# Antibody Fv designs against a Cesiribacter PepSY-like protein

The target was a putative beta-lactamase-inhibitor-like, PepSY-like domain-containing protein from Cesiribacter.

Target sequence: MMKSSMLLLSVLFLSAFSCQDELAQKDVPEPVVAGLAATFPEASQVEWEKEGDNYEAEFMLNSLEHEALLNASGSVLKYKHELAVPDLPEAVAAAIQQHYPDRQISDPEKLHQEDQMYYQVELENESEEIKLVFAENGQEQKEAVYWD

Starting Fv, numbered sequentially along each chain: VH: EVQLQQSGPELVQPGASVKISCKTSGYTLTSSGMHWVKQSHGKSLEWIGGIYLRIDKISYKQSFKDKATLTVDKSSSTAYMELNSLTSEDSAVYYCATSDMDYWGQGTLVTVSA VL: DILLTQSPAILSVSPGERVSFSCRASQSEGISIHWFQQRINGSPRLLIEYMKFRGSGIPSRFSGSGSGTDFTLTINSVESEDIADYYCQQSYDYRYTFGSGTKLEIK

Computed backbone of the complex, before any changes:
Amino acid sequence: MMKSSMLLLSVLFLSAFSCQDELAQKDVPEPVVAGLAATFPEASQVEWEKEGDNYEAEFMLNSLEHEALLNASGSVLKYKHELAVPDLPEAVAAAIQQHYPDRQISDPEKLHQEDQMYYQVELENESEEIKLVFAENGQEQKEAVYWD
Amino acid sequence: EVQLQQSGPELVQPGASVKISCKTSGYTLTSSGMHWVKQSHGKSLEWIGGIYLRIDKISYKQSFKDKATLTVDKSSSTAYMELNSLTSEDSAVYYCATSDMDYWGQGTLVTVSA
Amino acid sequence: DILLTQSPAILSVSPGERVSFSCRASQSEGISIHWFQQRINGSPRLLIEYMKFRGSGIPSRFSGSGSGTDFTLTINSVESEDIADYYCQQSYDYRYTFGSGTKLEIK
Repeated sequence: MMKSSMLLLSVLFLSAFSCQDELAQKDVPEPVVAGLAATFPEASQVEWEKEGDNYEAEFMLNSLEHEALLNASGSVLKYKHELAVPDLPEAVAAAIQQHYPDRQISDPEKLHQEDQMYYQVELENESEEIKLVFAENGQEQKEAVYWD
Repeated sequence: EVQLQQSGPELVQPGASVKISCKTSGYTLTSSGMHWVKQSHGKSLEWIGGIYLRIDKISYKQSFKDKATLTVDKSSSTAYMELNSLTSEDSAVYYCATSDMDYWGQGTLVTVSA
Repeated sequence: DILLTQSPAILSVSPGERVSFSCRASQSEGISIHWFQQRINGSPRLLIEYMKFRGSGIPSRFSGSGSGTDFTLTINSVESEDIADYYCQQSYDYRYTFGSGTKLEIK
């Protein structure tokens, strides 16, 4: 199965975060490490990256890949985790079918940002991939910046 | 939208078994899982156990390990909980809930009569 | 298993008041705290996950905080629709525990 045990998912997890700019934990400010641990105490396999003045953590929690963005003070600004395609809200799936009928959904994610929930997807066809953000009610957030 | 529809109320005799169903729509059990929760009348919520299909794991609260059996029928998108050897202390409302516990079934009342 | 103790059992407040619900865990390491609302005759509803993140459709008057073994749910300005039972819940290693609950009453 391509949807794998923890061992098989580790390959995809590492692949998605494979960047030469990965930070060792010792190079992450103590408040940031502590902030992640305070919010997600069971997070495991944590990998860090610097993102501007902020820090991104990629980690496993509840057998799902998660990503969180923290400021230098250790506050979690936003986070997301992977979803299965059928677990997208019906309104989101309907909007995609209506406006992008020739594309396949990949990499759906549930995102907590700005005190609201959003859904991110990649929509693919044979030649290109587009990255979109939706509100729970199916409204596309055309000015939102997709969080890679 | 995620919907969890539970089977209807059960009136059963002591010593019997009951199997409660939780039919899902808009929710893929194979990528997630299901929790079961007990609430006796006027009492707090009590987690019974969870089935975590992504990692093929079933976890029970110790007090329910010999009382409850959790299963899933993937082809019908339905989760089940069987309660055995029923006593009056098993009379309660039983809920199913999604893995994130953000969606809940309507509850199934089980009444064990003397 | 981790024990969650909520106090008090009943809170009685006037509309518009700020109210706080207390939840204490029997251990501080490796637990995640979540909060649920249950109105009379209703199913539980997720309010707060991971101490501070509001669930879907949850009004901004609800907030969560805490550290160590002490966790708090706060309603900044209580409304009549907030009459309900409130439960904290922890998750740890694929096991879950609910607190004893606190009933909110409006005077």

None of these binders was made or tested, and all structures and binding effects are predictions.

## CDR-H1, CDR-H2 and CDR-L2

Taken alone, the VH Ser31Tyr candidate was predicted to bind more tightly than the starting design. The serine had only grazed target Ala84 and Asp87, whereas the tyrosine lay against target Leu64 and Ala84 and hydrogen-bonded to Glu82. Its ring and hydroxyl probably suited this mix of nonpolar and acidic surface. The candidate became the reference, the design on which subsequent mutations were made.

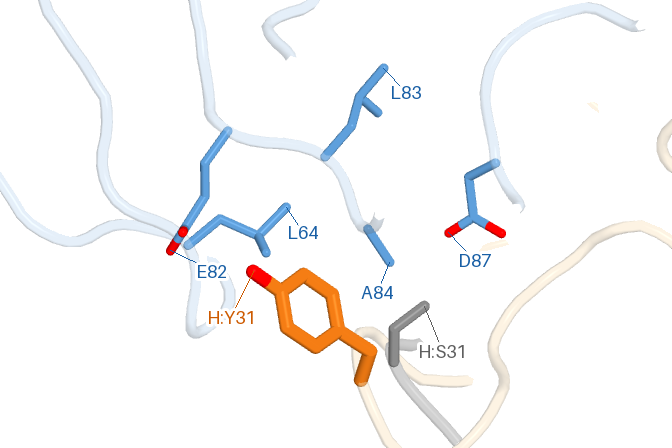
VH Ser31Tyr beside target Leu64, Glu82, Leu83, Ala84 and Asp87, with the old side chain in gray, the new one in orange and the target's residues in blue. Each close-up shows one of several predicted models, with close polar atoms joined by dashes; the text goes by what most predictions agree on, which may be fewer bonds.

When introduced into the reference, VH Ile55His impaired predicted binding. The isoleucine had rested against target Ser63, and the histidine kept that contact while adding a hydrogen bond to the Ser63 backbone. The contacts did not explain the decline, and the mutation was dropped.

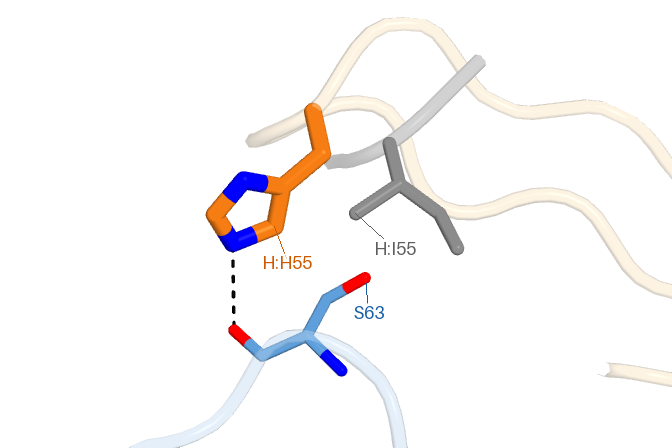
VH Ile55His next to target Ser63.

For VH Thr28Ser + VL Phe53Lys, the takeaway was a large loss of predicted binding. The model could not place this candidate reliably, so its contacts were unknown. VH Thr28 had hydrogen-bonded to target Asp87, and VL Phe53 had lain against target Val76 and Tyr79. Putting a charge on that nonpolar patch was a plausible cause, but the mutations were not separated. Neither was kept.

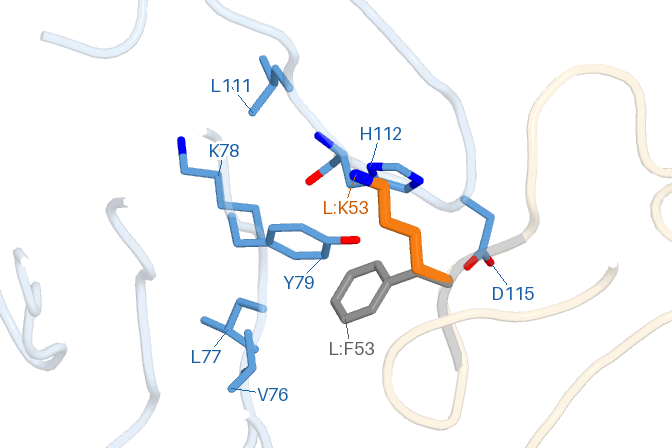
VL Phe53Lys, laid onto the earlier design's pose, with target Val76, Leu77, Lys78, Tyr79, Leu111, His112 and Asp115.

The VH Gly26Met + VH Ser32Pro candidate was expected to bind more tightly than the reference. The glycine had brushed target Asp87 and the serine Leu64. Their replacements also made only light contact, the methionine with target Pro86, Asp87, Leu88 and Ala93, and the proline with Asp87.

The pose shifted, however. VL Phe53 gained packing on target Thr39, and VL Asp93 came close to the similarly charged target Glu42. Hydrogen bonds from VH Thr28 to target Asp87 and from VL Ser32 to the target Thr39 backbone disappeared. Proline restricts a backbone, so a reshaped CDR-H1 may have seated the Fv better, although neither mutation could be credited alone. Both went into the new reference.

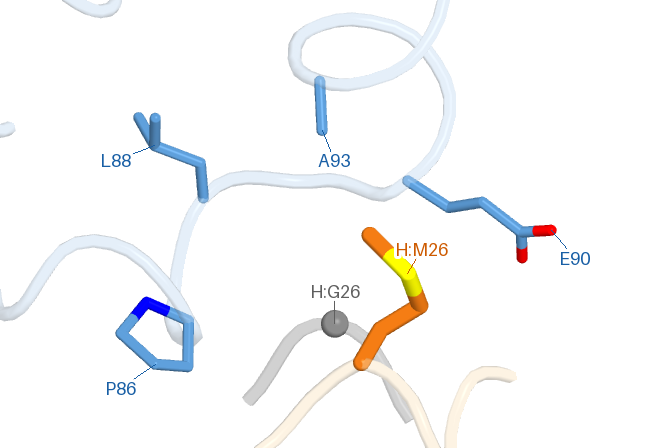
VH Gly26Met, with the old binder laid onto the new pose, near target Pro86, Leu88, Glu90 and Ala93.

## The VL loops and the end of CDR-H3

Introducing VL Phe53Tyr + VL Tyr92Leu weakened modelled binding. The phenylalanine had packed against target Thr39, Val76, Tyr79 and His112, and the tyrosine retained all but Val76. VL Leu92 lay against target Glu42, as its predecessor had. Small packing gains elsewhere in VL did not rescue the candidate. The added hydroxyl at VL position 53 may have fitted poorly near the valine, though the leucine could also have contributed. The reference was unchanged.

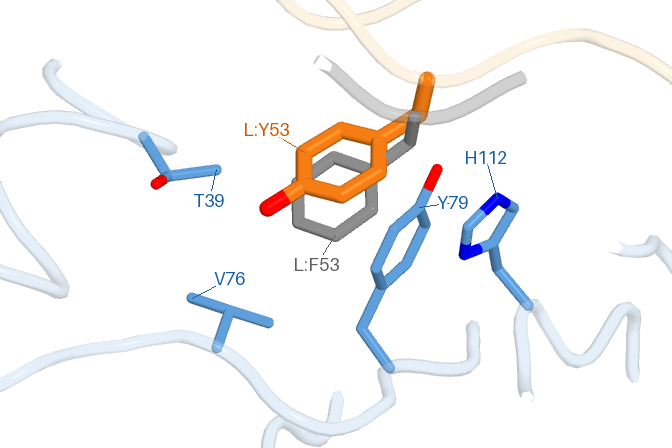
VL Phe53Tyr among target Thr39, Val76, Tyr79 and His112.

With VL Tyr92Ser, predicted binding held about steady. The ring's packing on target Glu42 gave way to a backbone hydrogen bond with the same residue. VL Ser32 and VL Ser91 also bonded to Glu42, and VL Asp93 no longer crowded its charge. Polar contacts apparently made up for the ring, but with no clear gain the reference kept its tyrosine.

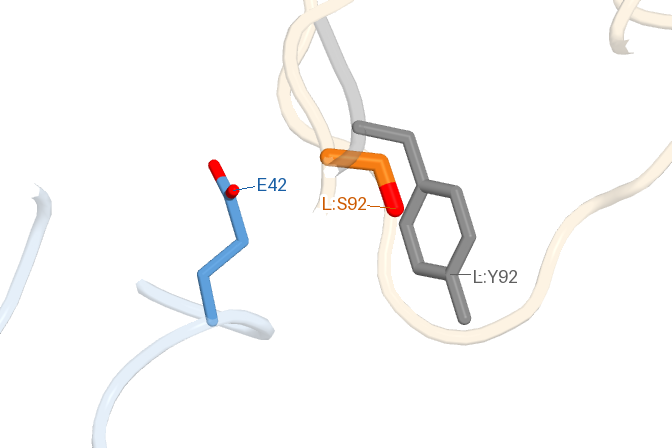
VL Tyr92Ser beside target Glu42.

The VH Tyr103Trp + VL Arg54Tyr candidate was predicted to bind less tightly than the reference. VH Tyr103 had hydrogen-bonded to target Tyr119 and Glu136, while the tryptophan, lacking that hydroxyl, packed on target Pro89 instead. VL Arg54 had formed a salt bridge with target Asp115 and a backbone hydrogen bond to His112, and its replacement merely leaned on Asp115. Both mutations exchanged polar pairing for packing, so either might have been responsible. They were set aside.

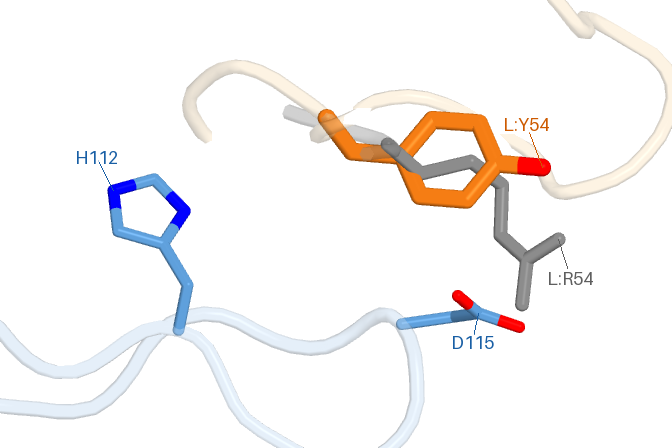
VL Arg54Tyr with target His112 and Asp115.

Placed in the reference, VL Asp93Gly sharply impaired predicted binding. The glycine preserved the backbone hydrogen bond to target Glu42 and removed a negative charge from beside it, and VL Tyr50 gained contacts with target His66 and Tyr79. These changes did not account for the loss. One possibility was that glycine left CDR-L3 too flexible. The aspartate stayed.

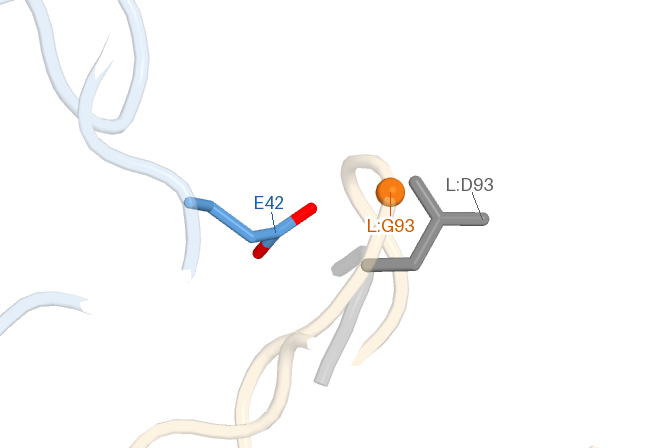
VL Asp93Gly next to target Glu42.

The computed result for VL Tyr50Leu + VL Lys52Ser was a severe deterioration in binding. No dependable model of the complex emerged. VL Tyr50 had covered target Phe40 and Leu61, whereas VL Lys52 had scarcely reached target Thr39. Losing the aromatic ring from that hydrophobic patch seemed the likelier cause, but this remained an inference, and the pair was discarded.

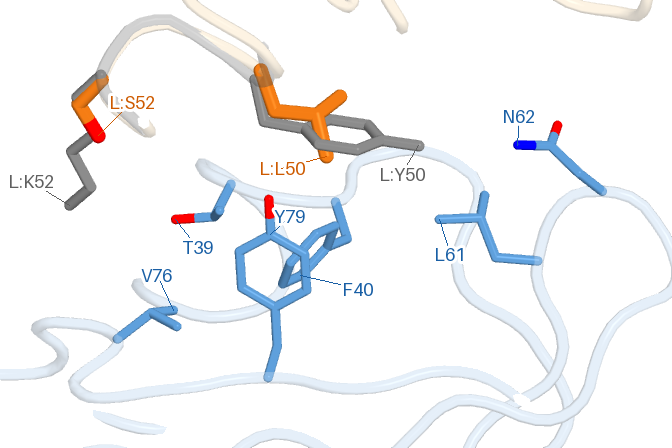
VL Tyr50Leu + VL Lys52Ser, laid onto the earlier design's pose, with target Thr39, Phe40, Leu61, Asn62, Val76 and Tyr79.

## CDR-H1 and CDR-H2

The VH Tyr27Gly + VH Tyr31Ser candidate was expected to bind more tightly than the reference. Neither residue at VH position 27 had a stable contact with the target. Restoring VH Ser31 gave up the tyrosine's packing on target Leu64, Glu82, Leu83 and Ala84 and its hydrogen bond to Glu82, leaving faint contact with Ala84 and Asp87.

The gain was not evident from these contacts. VH Tyr31 had helped in the original loop, but it may have become dispensable once VH Met26 and VH Pro32 were present, or VH Gly27 may have let the loop settle enough to outweigh its loss. This candidate became the reference.

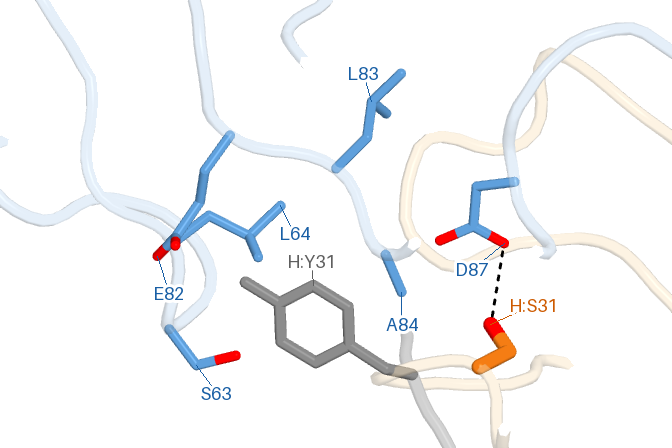
VH Tyr31Ser near target Ser63, Leu64, Glu82, Leu83, Ala84 and Asp87.

When introduced into that design, VH Ile55Thr greatly impaired modelled binding. Both side chains only skimmed target Ser63, and the differences lay elsewhere. VH Arg54 lost its hydrogen bond to the target Ser63 backbone, VH Tyr103 left target Pro89, and VL Arg54 lost its salt bridge to target Asp115. New bonds from VL Ser56 and VL Gly57 to target Tyr119 and Glu136, respectively, did not compensate. Since histidine had also fared worse here, the nonpolar isoleucine may have supported the shape of CDR-H2. It was retained.

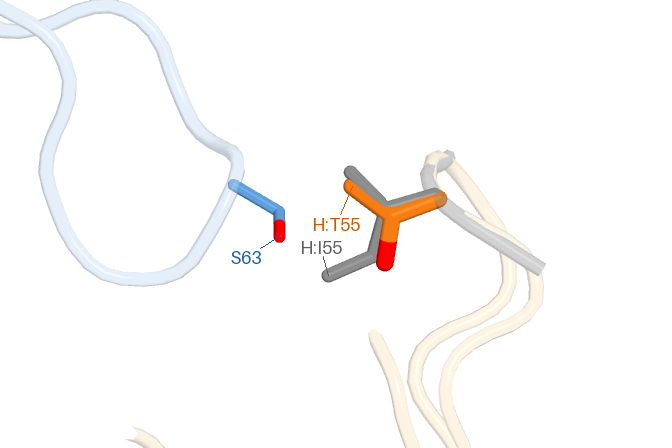
VH Ile55Thr beside target Ser63.

## Around target Lys110 and Met117

For VH Asp102Tyr, the takeaway was weaker predicted binding. The aspartate's salt bridge with target Lys110 was replaced by packing against Lys110 and Met117. Neighboring VH Tyr103 also lost its contact with target Pro89 and its hydrogen bond to Tyr119. The lysine appeared better served by an opposite charge than by a bulky ring, and the mutation was not adopted.

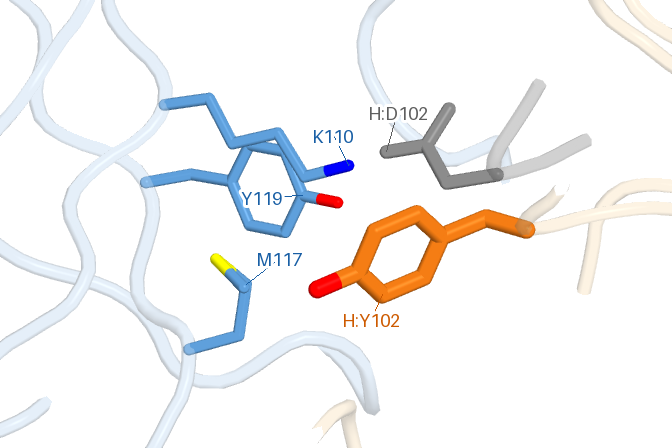
VH Asp102Tyr with target Lys110, Met117 and Tyr119.

The VH Asp100Asn + VL Tyr96Ser candidate was predicted to bind far less tightly than the reference. Its position on the target was too uncertain to read new contacts. VH Asp100 had also formed a salt bridge with target Lys110, which neutral asparagine cannot do. VL Tyr96 had made only glancing contact with target Asn62, but it might have supported the pairing of VH and VL. The lost charge was thus a likely contributor rather than an isolated cause. Neither mutation was carried forward.

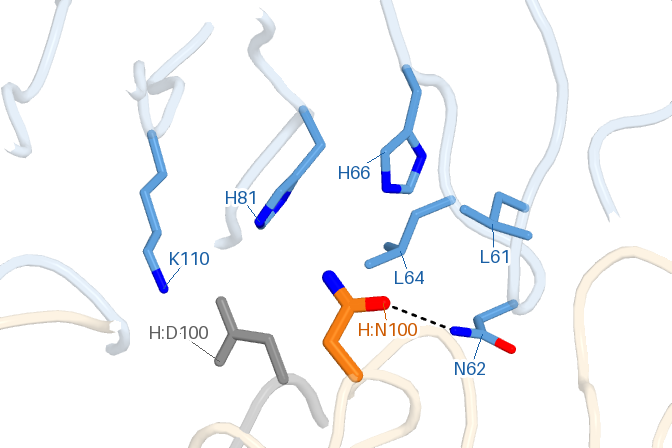
VH Asp100Asn with target Leu61, Asn62, Leu64, His66, His81 and Lys110.

Introducing VL Gly55His had essentially no effect on predicted binding. The histidine packed on target Met117, which the glycine had hardly reached, but VL Ser56 lost its own contact there. Other gains, including VL Tyr50 on target Tyr79, came with losses such as VH Met26 on target Pro86. Contacts seemed to have been redistributed with no net benefit, and the reference stood.

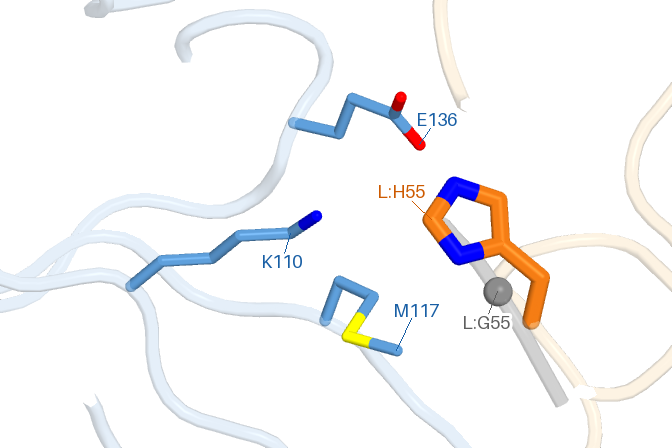
VL Gly55His near target Lys110, Met117 and Glu136.

## What the target asks of a binder

The best design carried VH Gly26Met + VH Tyr27Gly + VH Ser32Pro, with VH position 31 back at serine and VL unchanged. It was predicted to bind far better than the starting Fv, and its interface was modelled with confidence.

Final sequences: VH: EVQLQQSGPELVQPGASVKISCKTSMGTLTSPGMHWVKQSHGKSLEWIGGIYLRIDKISYKQSFKDKATLTVDKSSSTAYMELNSLTSEDSAVYYCATSDMDYWGQGTLVTVSA VL: DILLTQSPAILSVSPGERVSFSCRASQSEGISIHWFQQRINGSPRLLIEYMKFRGSGIPSRFSGSGSGTDFTLTINSVESEDIADYYCQQSYDYRYTFGSGTKLEIK

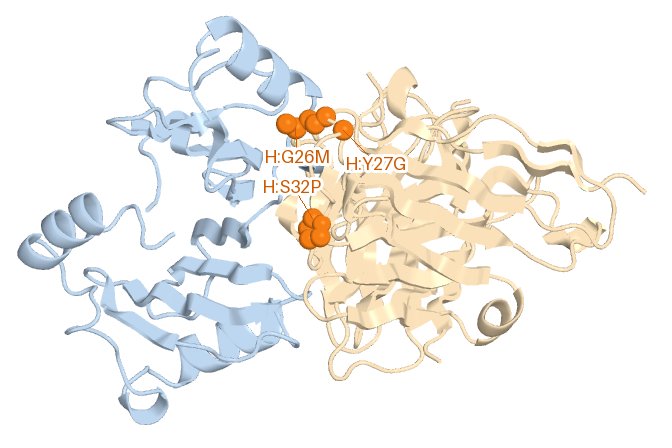
The whole final complex, with the target in pale blue, the binder in pale orange and the side chains that differ from the start as orange spheres.

The predictions favored nonpolar CDR-H1 side chains, with VH Met26 ending up on target Val85 and Pro86, and VH Pro32 on target Leu64 and Ala84. The latter patch was the one VH Tyr31 had covered, which may explain why that tyrosine could go. They also favored keeping VL Tyr50 on target Phe40 and Leu61, and VL Phe53 on target Thr39, Val76, Tyr79 and His112, although these rings were only changed alongside other residues.

Around those patches, the preferred designs kept complementary charges: VH Asp100 and VH Asp102 at target Lys110, VH Arg54 at target Glu82, and VL Arg54 at target Asp115. The hydroxyl of VH Tyr103 suited target Tyr119 and Glu136. VL positions 55 and 92 tolerated histidine and serine, respectively, without a predicted gain.

The predictions argued against trading salt bridges for aromatic bulk, making VH Ile55 more polar, or replacing VL Asp93 with glycine to relieve its apparent repulsion from target Glu42. Added contacts alone were a poor guide on this target, and a mutation's value appeared to depend on the loop around it.